# Edits to a minibinder against arsenate reductase

## The surface the binder covers

The target is arsenate reductase (glutaredoxin) from Gammaproteobacteria, possibly a single domain of it. The binder covers a broad, mixed surface: greasy helix faces, an exposed strand edge, several arginines and lysines, and a loop rich in acids.

Target sequence: MYLDEKLEKNFLKEIIQKLGMSPRDLLRTGESAYKENNLKDSNISEEEIINLMIEYPKLIERPIYVKGSKAIVGRPPENVLKII

Starting binder, a 93-residue minibinder: GLNKVEIEFKANGKTYTIEGDVDVKKHKAKNAKVKVDGKEVKLSEDDLDALSEPKPVKAPRKLDDKKPDELDIFYFLSNGQAYQTKPKIKLKQ

A model of the two together, with the target as the first chain:
């Protein structure tokens, strides 16, 4: 594969750290990958959730606004005003 | 004091504007509104999902803590890409 455009894991971890959320709280539970990977199971570790987000980026809630050391999920979109 | 802030970005062929009165020191906002192509709207969860779905993107950029005043919006695509856009921020005072 001459182009690997997969989401870089440390990049995702940095965003999650700035959000101050657990990886589980960032999951989109309506995605097919959520059901197919049995993510309702509370025993799935945070590292495995992150690995699944890398494999299935649609699992990641978005958009995400990032400014400096802070980040916020843009749902509702007005949340961006909280980090300006 | 409160500053009038306008944040503008493009997605899905439309121009989005988020406005509000912001206390920059306290990171608090009031009178927030969202406009699409100049018209004030309330976006549903379905609207937000459609907004977040893939557009052609450039390769993801690494986060750069050395530029703390830059605002980035990140979207995550099914093909494994994360794309970044830099909204325009205007202070109307």
């Amino acid at each position: 594969m001459y182009l690997d455009e997969k989401l870089e894991k440390n990049f995702l971890k940095e965003i999650i750290q700035k959000l101050g959320m657990s990886p589980r709280d960032l999951l989109r539970t309506g995605e097919s990958a959520y059901k197919e990977n049995n993510l309702k199971d509370s025993n799935i570790s945070e590292e495995e959730i992150i690995n699944l987000m890398i494999e299935y980026p649609k699992l990641i809630e978005r958009p995400i606004y990032v400014k400096g050391s802070k980040a916020i999920v843009g749902r509702p979109p007005e949340n961006v005003l909280k980090i300006i | 004091g409160l500053n009038k802030v306008e944040i503008e970005f493009k997605a899905n062929g439309k121009t989005y504007t988020i406005e509000g009165d912001v206390d920059v020191k306290k990171h608090k906002a009031k009178n927030a509104k969202v406009k699409v192509d100049g018209k004030e709207v309330k976006l549903s969860e379905d609207d937000l999902d459609a907004l977040s779905e893939p557009k052609p993107v450039k390769a993801p950029r690494k986060l750069d803590d050395k530029k703390p005043d830059e605002l980035d919006i990140f979207y995550f695509l099914s093909n494994g890409q994360a794309y970044q856009t830099k909204p325009k921020i205007k202070l109307k005072q």

At one end, binder residues I7, I18, V22, A29 and V34 lie against the target's last helix, around P77, V80, L81 and I84. Nearby, binder E45 and D49 face target R75, and D49 also pairs with R28. In the middle, binder L63 and F74 cover target F11, while strand 5 of the binder runs along target I64 and V66, backbone to backbone. At the far end, binder F76 and Q81 reach target L7 and E5.

Every structure and every change in binding described here is a computer model's prediction; none has been observed in an experiment. Each mutant is built on the running best, which is at first the starting binder.

## Q84N

Problem: Q84 sits in strand 6 of the binder. What happens when this edit shortens its side chain by one carbon but keeps the amide?

Solution: Q84N is predicted to be advantageous and becomes the running best. Neither Q84 nor N84 has a steady contact with the target, so any benefit is indirect. Elsewhere, binder D69 gains a salt bridge with target K67, while L48 and S52 lose hydrogen bonds to R75. These mixed changes don't clearly explain the gain.

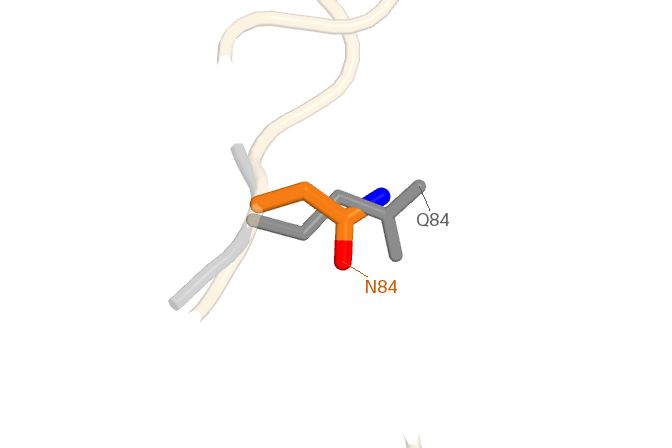
Q84N in close-up, old side chain gray and new one orange; no target residue is close enough to be drawn. Dashes in these pictures mark polar contacts in a single prediction; the text goes by what most predictions agree on, which may be fewer bonds.

## L63M/L71E/I73F/F74M

Problem: Four neighboring nonpolar residues change, two in a loop (L63M, L71E) and two in strand 5 (I73F, F74M). Can this stretch be rebuilt at once?

Solution: The mutant is expected to be a much weaker binder, so the running best stays. L63 touches F11, E14, K18 and V66, but M63 keeps only F11. E71 loses L71's contacts with Y65 and V80, and M74 swaps F11 and V66 for V80, along with losing the backbone pairing to I64. The binder also settles in a different position. A charged glutamate probably suits the greasy spot at 71 poorly, though the four edits can't be separated.

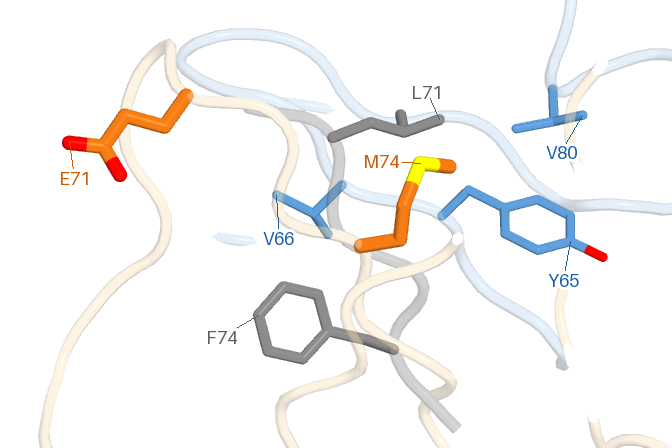
F74M and L71E, with the old binder laid onto the new pose, near target Y65, V66 and V80.

## F74Y

Problem: F74 lies in strand 5, at the center of the interface. Does this edit, which adds only a hydroxyl to the ring, make a difference?

Solution: F74Y is expected to reduce affinity and is not carried forward. Y74 keeps everything listed for F74: contact with F11 and V66, and backbone hydrogen bonding with I64. The one recorded loss is L63's contact with V66. The contacts don't really explain the result.

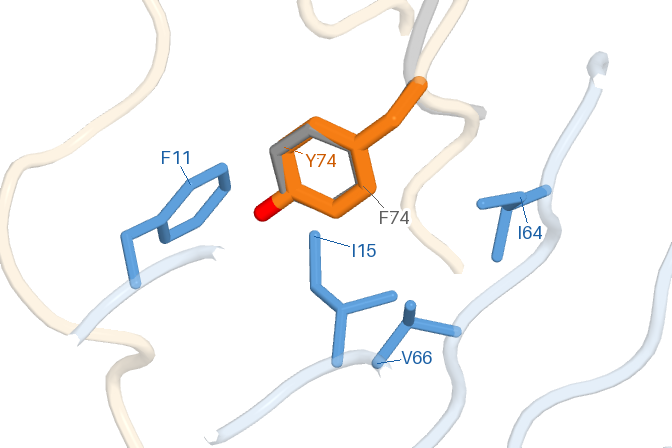
F74Y in close-up, with target F11, I15, I64 and V66.

## H27N/F74Y/T85V

Problem: The tyrosine at 74 returns, now with H27N in strand 3 and T85V in strand 6. Does the company change the answer?

Solution: This mutant is also predicted to be damaging, and the running best is unchanged. N27 keeps H27's hydrogen bond to target K70, Y74 again matches F74's contacts, and position 85 touches nothing before or after. V5 loses its contact with L81, which is too little to account for the result.

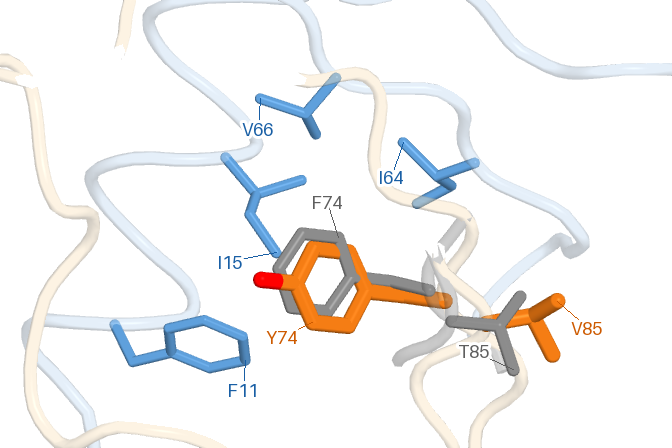
F74Y and T85V in close-up, with target F11, I15, I64 and V66.

## A32G/L43F/V57I

Problem: Three loop positions change: A32G trims a side chain, while L43F and V57I enlarge theirs. Is the interface helped by this trade?

Solution: The mutant is expected to be a weaker binder and is set aside. A32 rests against E78, whereas G32 has only slight contact with E78 and L81. F43 still meets P77, and position 57 has no steady contact either way. Losing the methyl group at 32 may cost some packing, but no edit is tested alone.

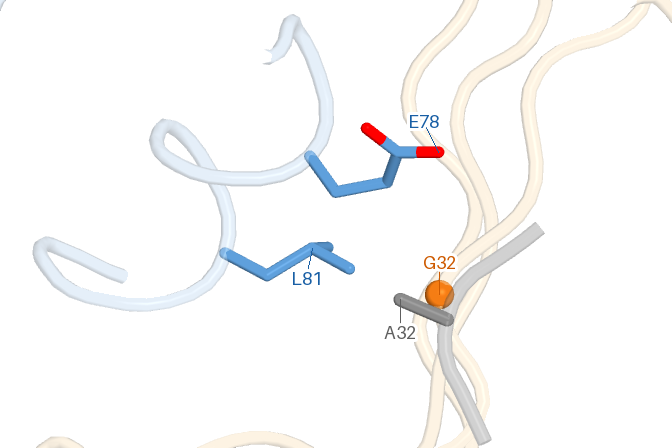
A32G in close-up, with target E78 and L81.

## K90I

Problem: K90 is in strand 7. What follows when this edit replaces a charged side chain with a greasy one?

Solution: K90I is predicted to be tolerated, with affinity essentially unchanged, so the running best stays. Neither side chain steadily touches the target. F76 gains a backbone hydrogen bond to R62 as D69 loses its salt bridge with K67. The position probably matters little because it lies away from the contacts.

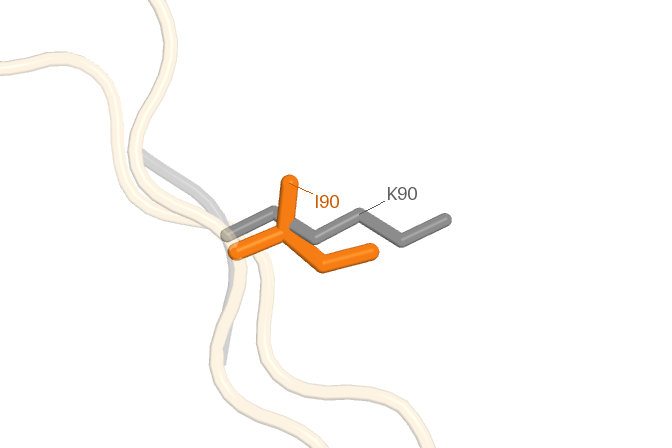
K90I in close-up; no target residue is close enough to be drawn.

## L48I/D49N/R61A/E70Y

Problem: Two edits fall in helix 1 (L48I, D49N) and two in loops (R61A, E70Y). Can the charges at 49 and 61 be given up?

Solution: The mutant is expected to reduce affinity greatly, and the running best holds. The model finds no reliable arrangement for it, so new contacts can't be read. In the running best, L48 covers R75 and P77, D49 forms salt bridges with R28 and R75, and R61 pairs with E5. Neutral side chains at 49 and 61 can't form those salt bridges, which is a likely part of the loss.

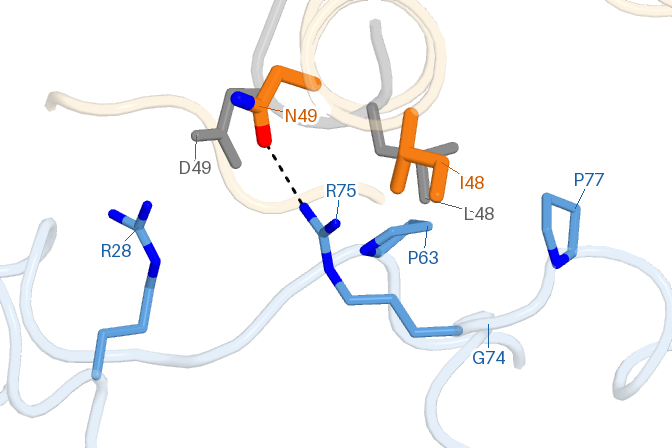
L48I and D49N in close-up, with target R28, P63, G74, R75 and P77.

## A59F/P68R/E70K

Problem: Three loop edits add bulk or positive charge: A59F, P68R and E70K. Do larger side chains find new partners?

Solution: They do, yet the mutant is predicted to be damaging and is not kept. A59 has no steady contact, while F59 lies against L7 and F11, with a backbone hydrogen bond to E5. R68 touches G68 and bonds through its backbone to K67; K70 keeps E70's slight contact with K67. D69 loses its salt bridge with K67. Adding two positive charges beside that lysine is a plausible cost.

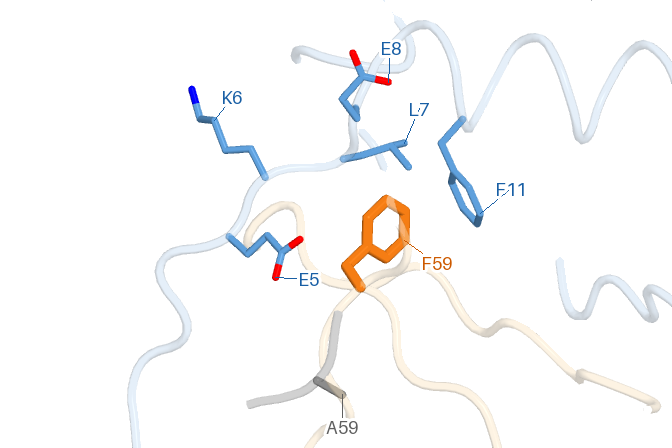
A59F, with the old binder laid onto the new pose, near target E5, K6, L7, E8 and F11.

## E19T/K58H/R61D/F74N

Problem: E19T lies in strand 2, K58H and R61D in loops, and F74N in strand 5. Can polar or acidic residues serve here?

Solution: The mutant is expected to be a weaker binder, leaving the running best in place. N74 keeps V66 but loses F11 and the backbone pairing with I64. D61 gives up R61's salt bridge with E5, and H58 loses K58's contact with L3. T19 has the same slight touch on L81 as E19. Small, polar asparagine probably fills the greasy center poorly, though its share of the loss is unknown.

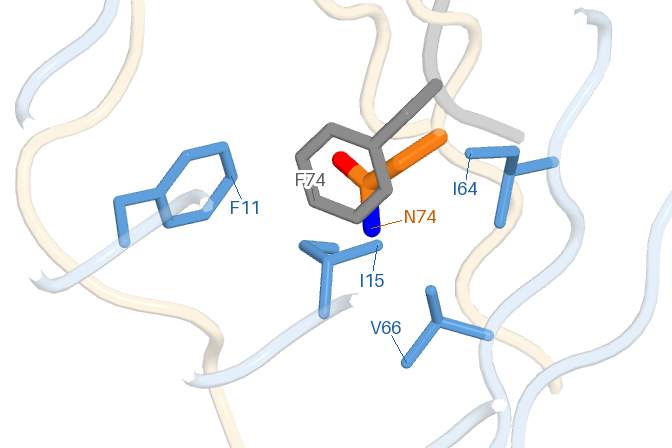
F74N in close-up, with target F11, I15, I64 and V66.

## D49P/R61P/I89E

Problem: Proline replaces a charged residue in helix 1 (D49P) and another in a loop (R61P), while I89E adds an acid in strand 7. Can one new charge offset two lost ones?

Solution: Apparently not: the mutant is predicted to be damaging and goes no further. P49 loses the salt bridges with R28 and R75, and P61 loses the one with E5. E89 does gain a salt bridge with K67. Proline carries no charge to offer these partners, which fits the result.

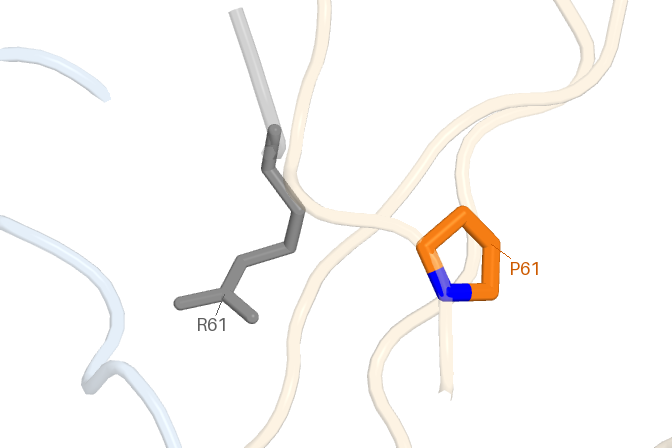
R61P, with the old binder laid onto the new pose; no target residue is close enough to be drawn.

## K62R/L71Y/F76Y

Problem: Three loop edits keep the general character of K62R but add a hydroxyl-bearing ring at L71Y and F76Y. Are tyrosines welcome at these greasy positions?

Solution: The mutant is expected to reduce affinity, and the running best remains. R62 gains a salt bridge with E14. However, Y76 keeps only L7 of F76's contacts with L7, F11, I60 and I64, and Y71 trades Y65 and V80 for K67. The lost nonpolar contact probably outweighs the new charge pair.

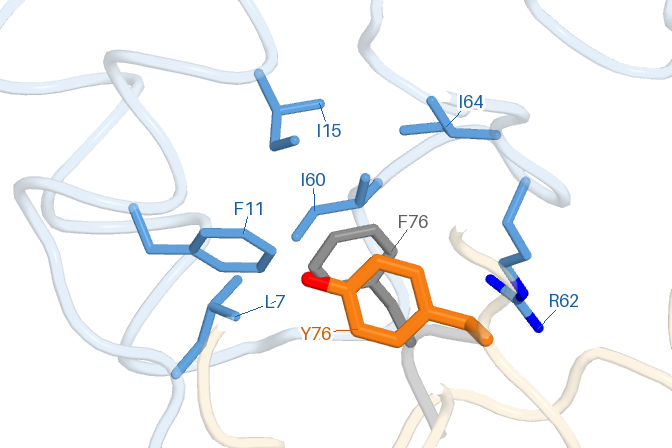
F76Y in close-up, with target L7, F11, I15, I60, R62 and I64.

## E45D/S78G/N79D

Problem: E45D shortens an acid in helix 1, while S78G and N79D alter a loop. Does the acid still reach its partner?

Solution: It does, and the mutant is predicted to be advantageous, becoming the running best. D45 keeps E45's salt bridge with R75 and adds a backbone hydrogen bond to it. G78 has less contact with K58 than S78, position 79 touches nothing steadily, and F76 gains P57. Keeping a negative charge opposite R75 makes sense, but the gain can't be assigned to one edit.

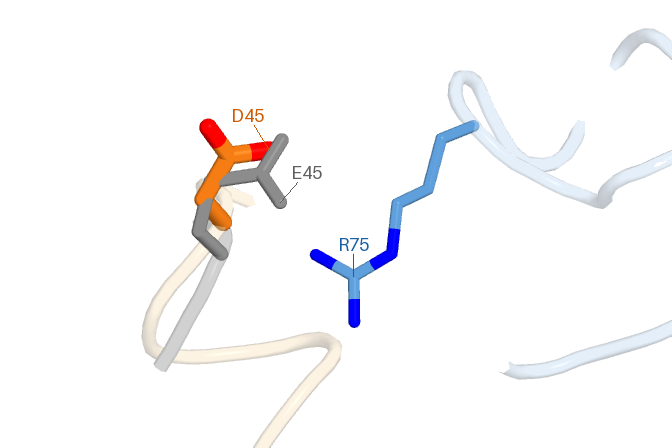
E45D in close-up, with target R75.

## F74Y/A82P/T85V/K90I

Problem: F74Y, T85V and K90I return on the new background, joined by the loop edit A82P. Does the combination behave like its parts?

Solution: No: this mutant is expected to enhance affinity greatly and is the new running best. Y74 matches F74's contacts with F11, I15, V66 and I64. P82 rests firmly against F11, where A82 has only slight contact. L63 gains I15, and F76 gains F11. Positions 85 and 90 still touch nothing. The extra nonpolar contact around F11 may help, but whether A82P, the background or the combination matters most remains open.

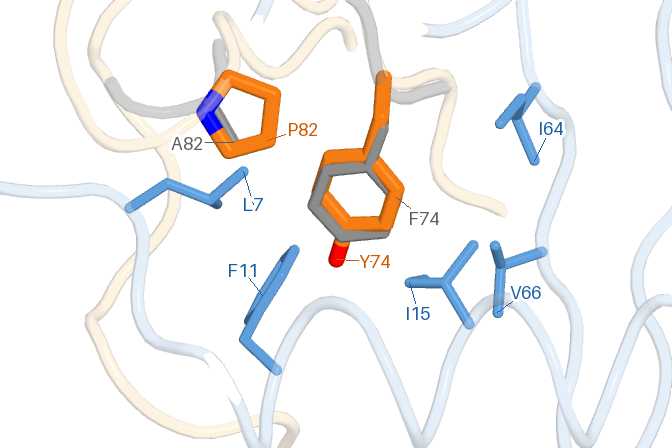
F74Y and A82P in close-up, with target L7, F11, I15, I64 and V66.

## A32M/V34I/G78M/G80H

Problem: A32M and V34I enlarge side chains near the target's last helix, and G78M and G80H replace two loop glycines. Is there room?

Solution: The mutant is predicted to be highly damaging, so the running best stays. M32 adds L81 to A32's contact with E78, and I34 keeps P77 and E78. But M78 and H80 lose the glycines' slight contacts with the target, the binder shifts, and D49 loses R62. Bulk at the glycines may be what disturbs the fit.

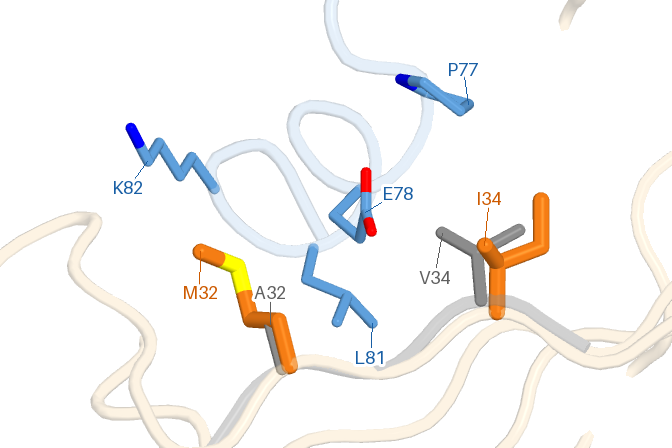
A32M and V34I in close-up, with target P77, E78, L81 and K82.

## I7L/E19K/L63I

Problem: I7L and L63I exchange similar greasy residues, in strand 1 and a loop, while E19K reverses a charge in strand 2. Are such near-equivalents interchangeable?

Solution: Not as a set: the mutant is expected to be a much weaker binder and is dropped. L7 trades I84 for V80, I63 keeps F11, E14 and I15 and adds K18, and K19 touches L81 as slightly as E19. F76 loses F11, and V34 loses E78. These modest shifts don't explain so large a drop.

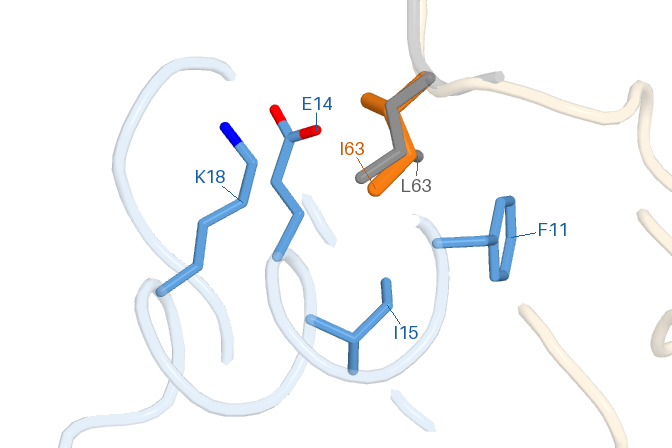
L63I in close-up, with target F11, E14, I15 and K18.

## H27Y/L48F/D69Q/G80H

Problem: Aromatic rings arrive in strand 3 (H27Y), helix 1 (L48F) and a loop (G80H), and D69Q neutralizes a loop acid. Can the interface absorb them?

Solution: The mutant is predicted to be severely damaging, and the running best is retained. The model gives no dependable placement, so only the old contacts are known: H27 hydrogen-bonds K70, L48 covers R75 and P77, and D69 and G80 touch the target slightly. Added bulk may be hard to fit, but the cause can't be isolated.

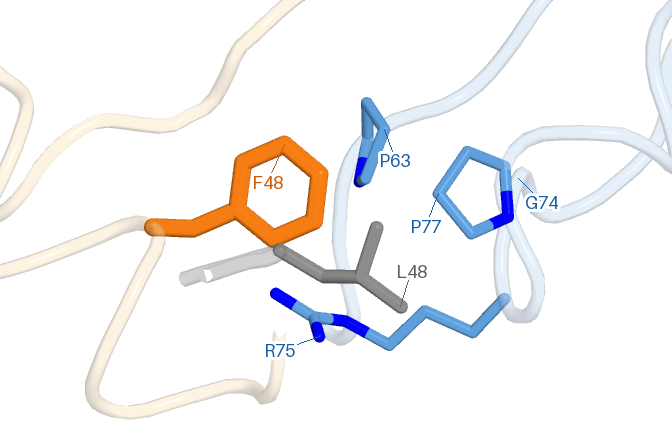
L48F in close-up, with target P63, G74, R75 and P77.

## Q81K

Problem: Q81 sits in a loop beside acidic target residues. Does this edit, which supplies a positive charge, improve the match?

Solution: Q81K alone is expected to reduce affinity greatly, so it is rejected. Q81 lies against E8 and its side chain hydrogen-bonds E8's backbone. K81 turns to E5 instead, forming a salt bridge. D49 and L77 also lose R62, and A59 loses F11. The new charge pair seemingly doesn't repay those losses.

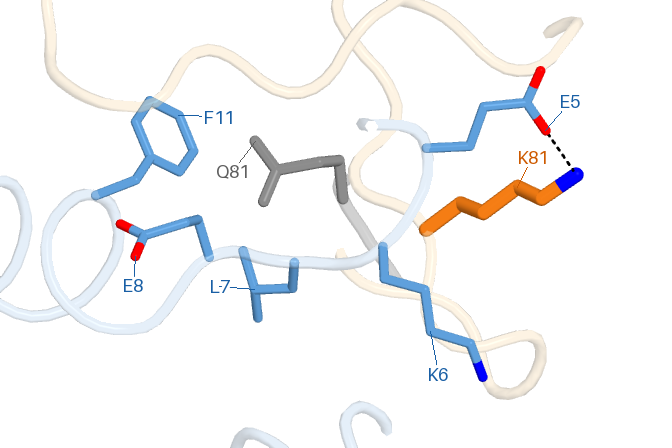
Q81K in close-up, with target E5, K6, L7, E8 and F11.

## K62I/L63F/Y74M

Problem: Two loop edits, K62I and L63F, accompany Y74M in strand 5. Can the center work with its ring moved from 74 to 63?

Solution: The mutant is predicted to be strongly damaging, and the running best stands. F63 keeps F11 but loses E14 and I15. M74 retains F11, V66 and the backbone pairing with I64, but loses I15. I62 loses K62's slight touch on F11, and D49 loses R62. Flexible methionine probably replaces an aromatic ring poorly.

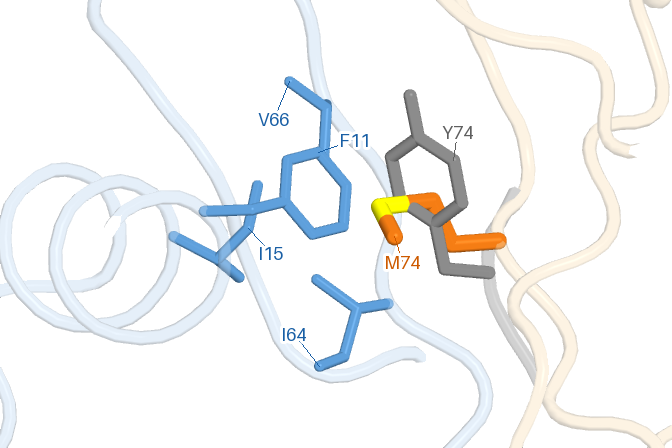
Y74M in close-up, with target F11, I15, I64 and V66.

## The complete design

The overall best is the mutant that brings in F74Y/A82P/T85V/K90I, on top of Q84N and E45D/S78G/N79D. It is predicted to bind far more strongly than the starting binder.

Final binder sequence: GLNKVEIEFKANGKTYTIEGDVDVKKHKAKNAKVKVDGKEVKLSDDDLDALSEPKPVKAPRKLDDKKPDELDIYYFLGDGQPYNVKPKIILKQ

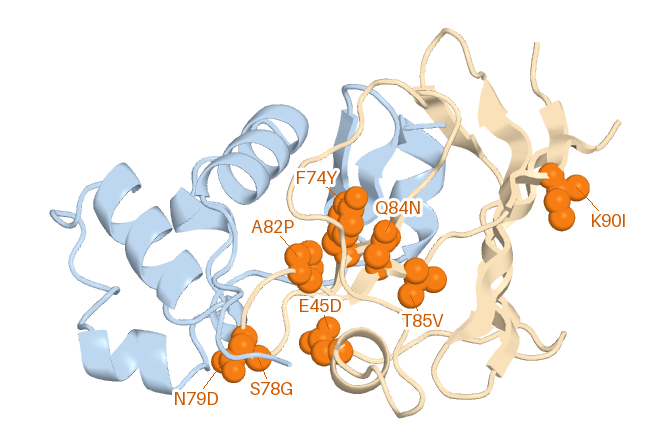
The whole final complex, target pale blue and binder pale orange, with side chains that differ from the start as orange spheres.

## What this target wants from a binder

The predictions favor a greasy center around target F11, I15, I64 and V66. There, position 74 calls for an aromatic ring: asparagine and methionine appear only in weaker mutants, while tyrosine loses alone yet belongs to the final design. Leucine at 63 and 71 and phenylalanine at 76 are best kept, although their replacements are tested only in groups. Proline at 82 is promising but unproven by itself.

Against the target's last helix, compact nonpolar residues at 7, 18, 22, 29, 32 and 34 suit P77, V80, L81 and I84. Beside them, an acid at 45 and aspartate at 49 answer R75, with 49 also reaching R28; every neutral replacement at 49 comes in a weaker mutant. Leucine at 48 covers R75 and P77.

At the acidic loop, the predictions favor arginine at 61 and neutral, polar glutamine at 81, where lysine alone is costly. It seems wise to avoid bulk at glycine 80, polar or charged side chains in the greasy center, and extra positive charge near target K67. A new salt bridge is no guarantee of a gain: several weaker mutants form one while losing established contacts.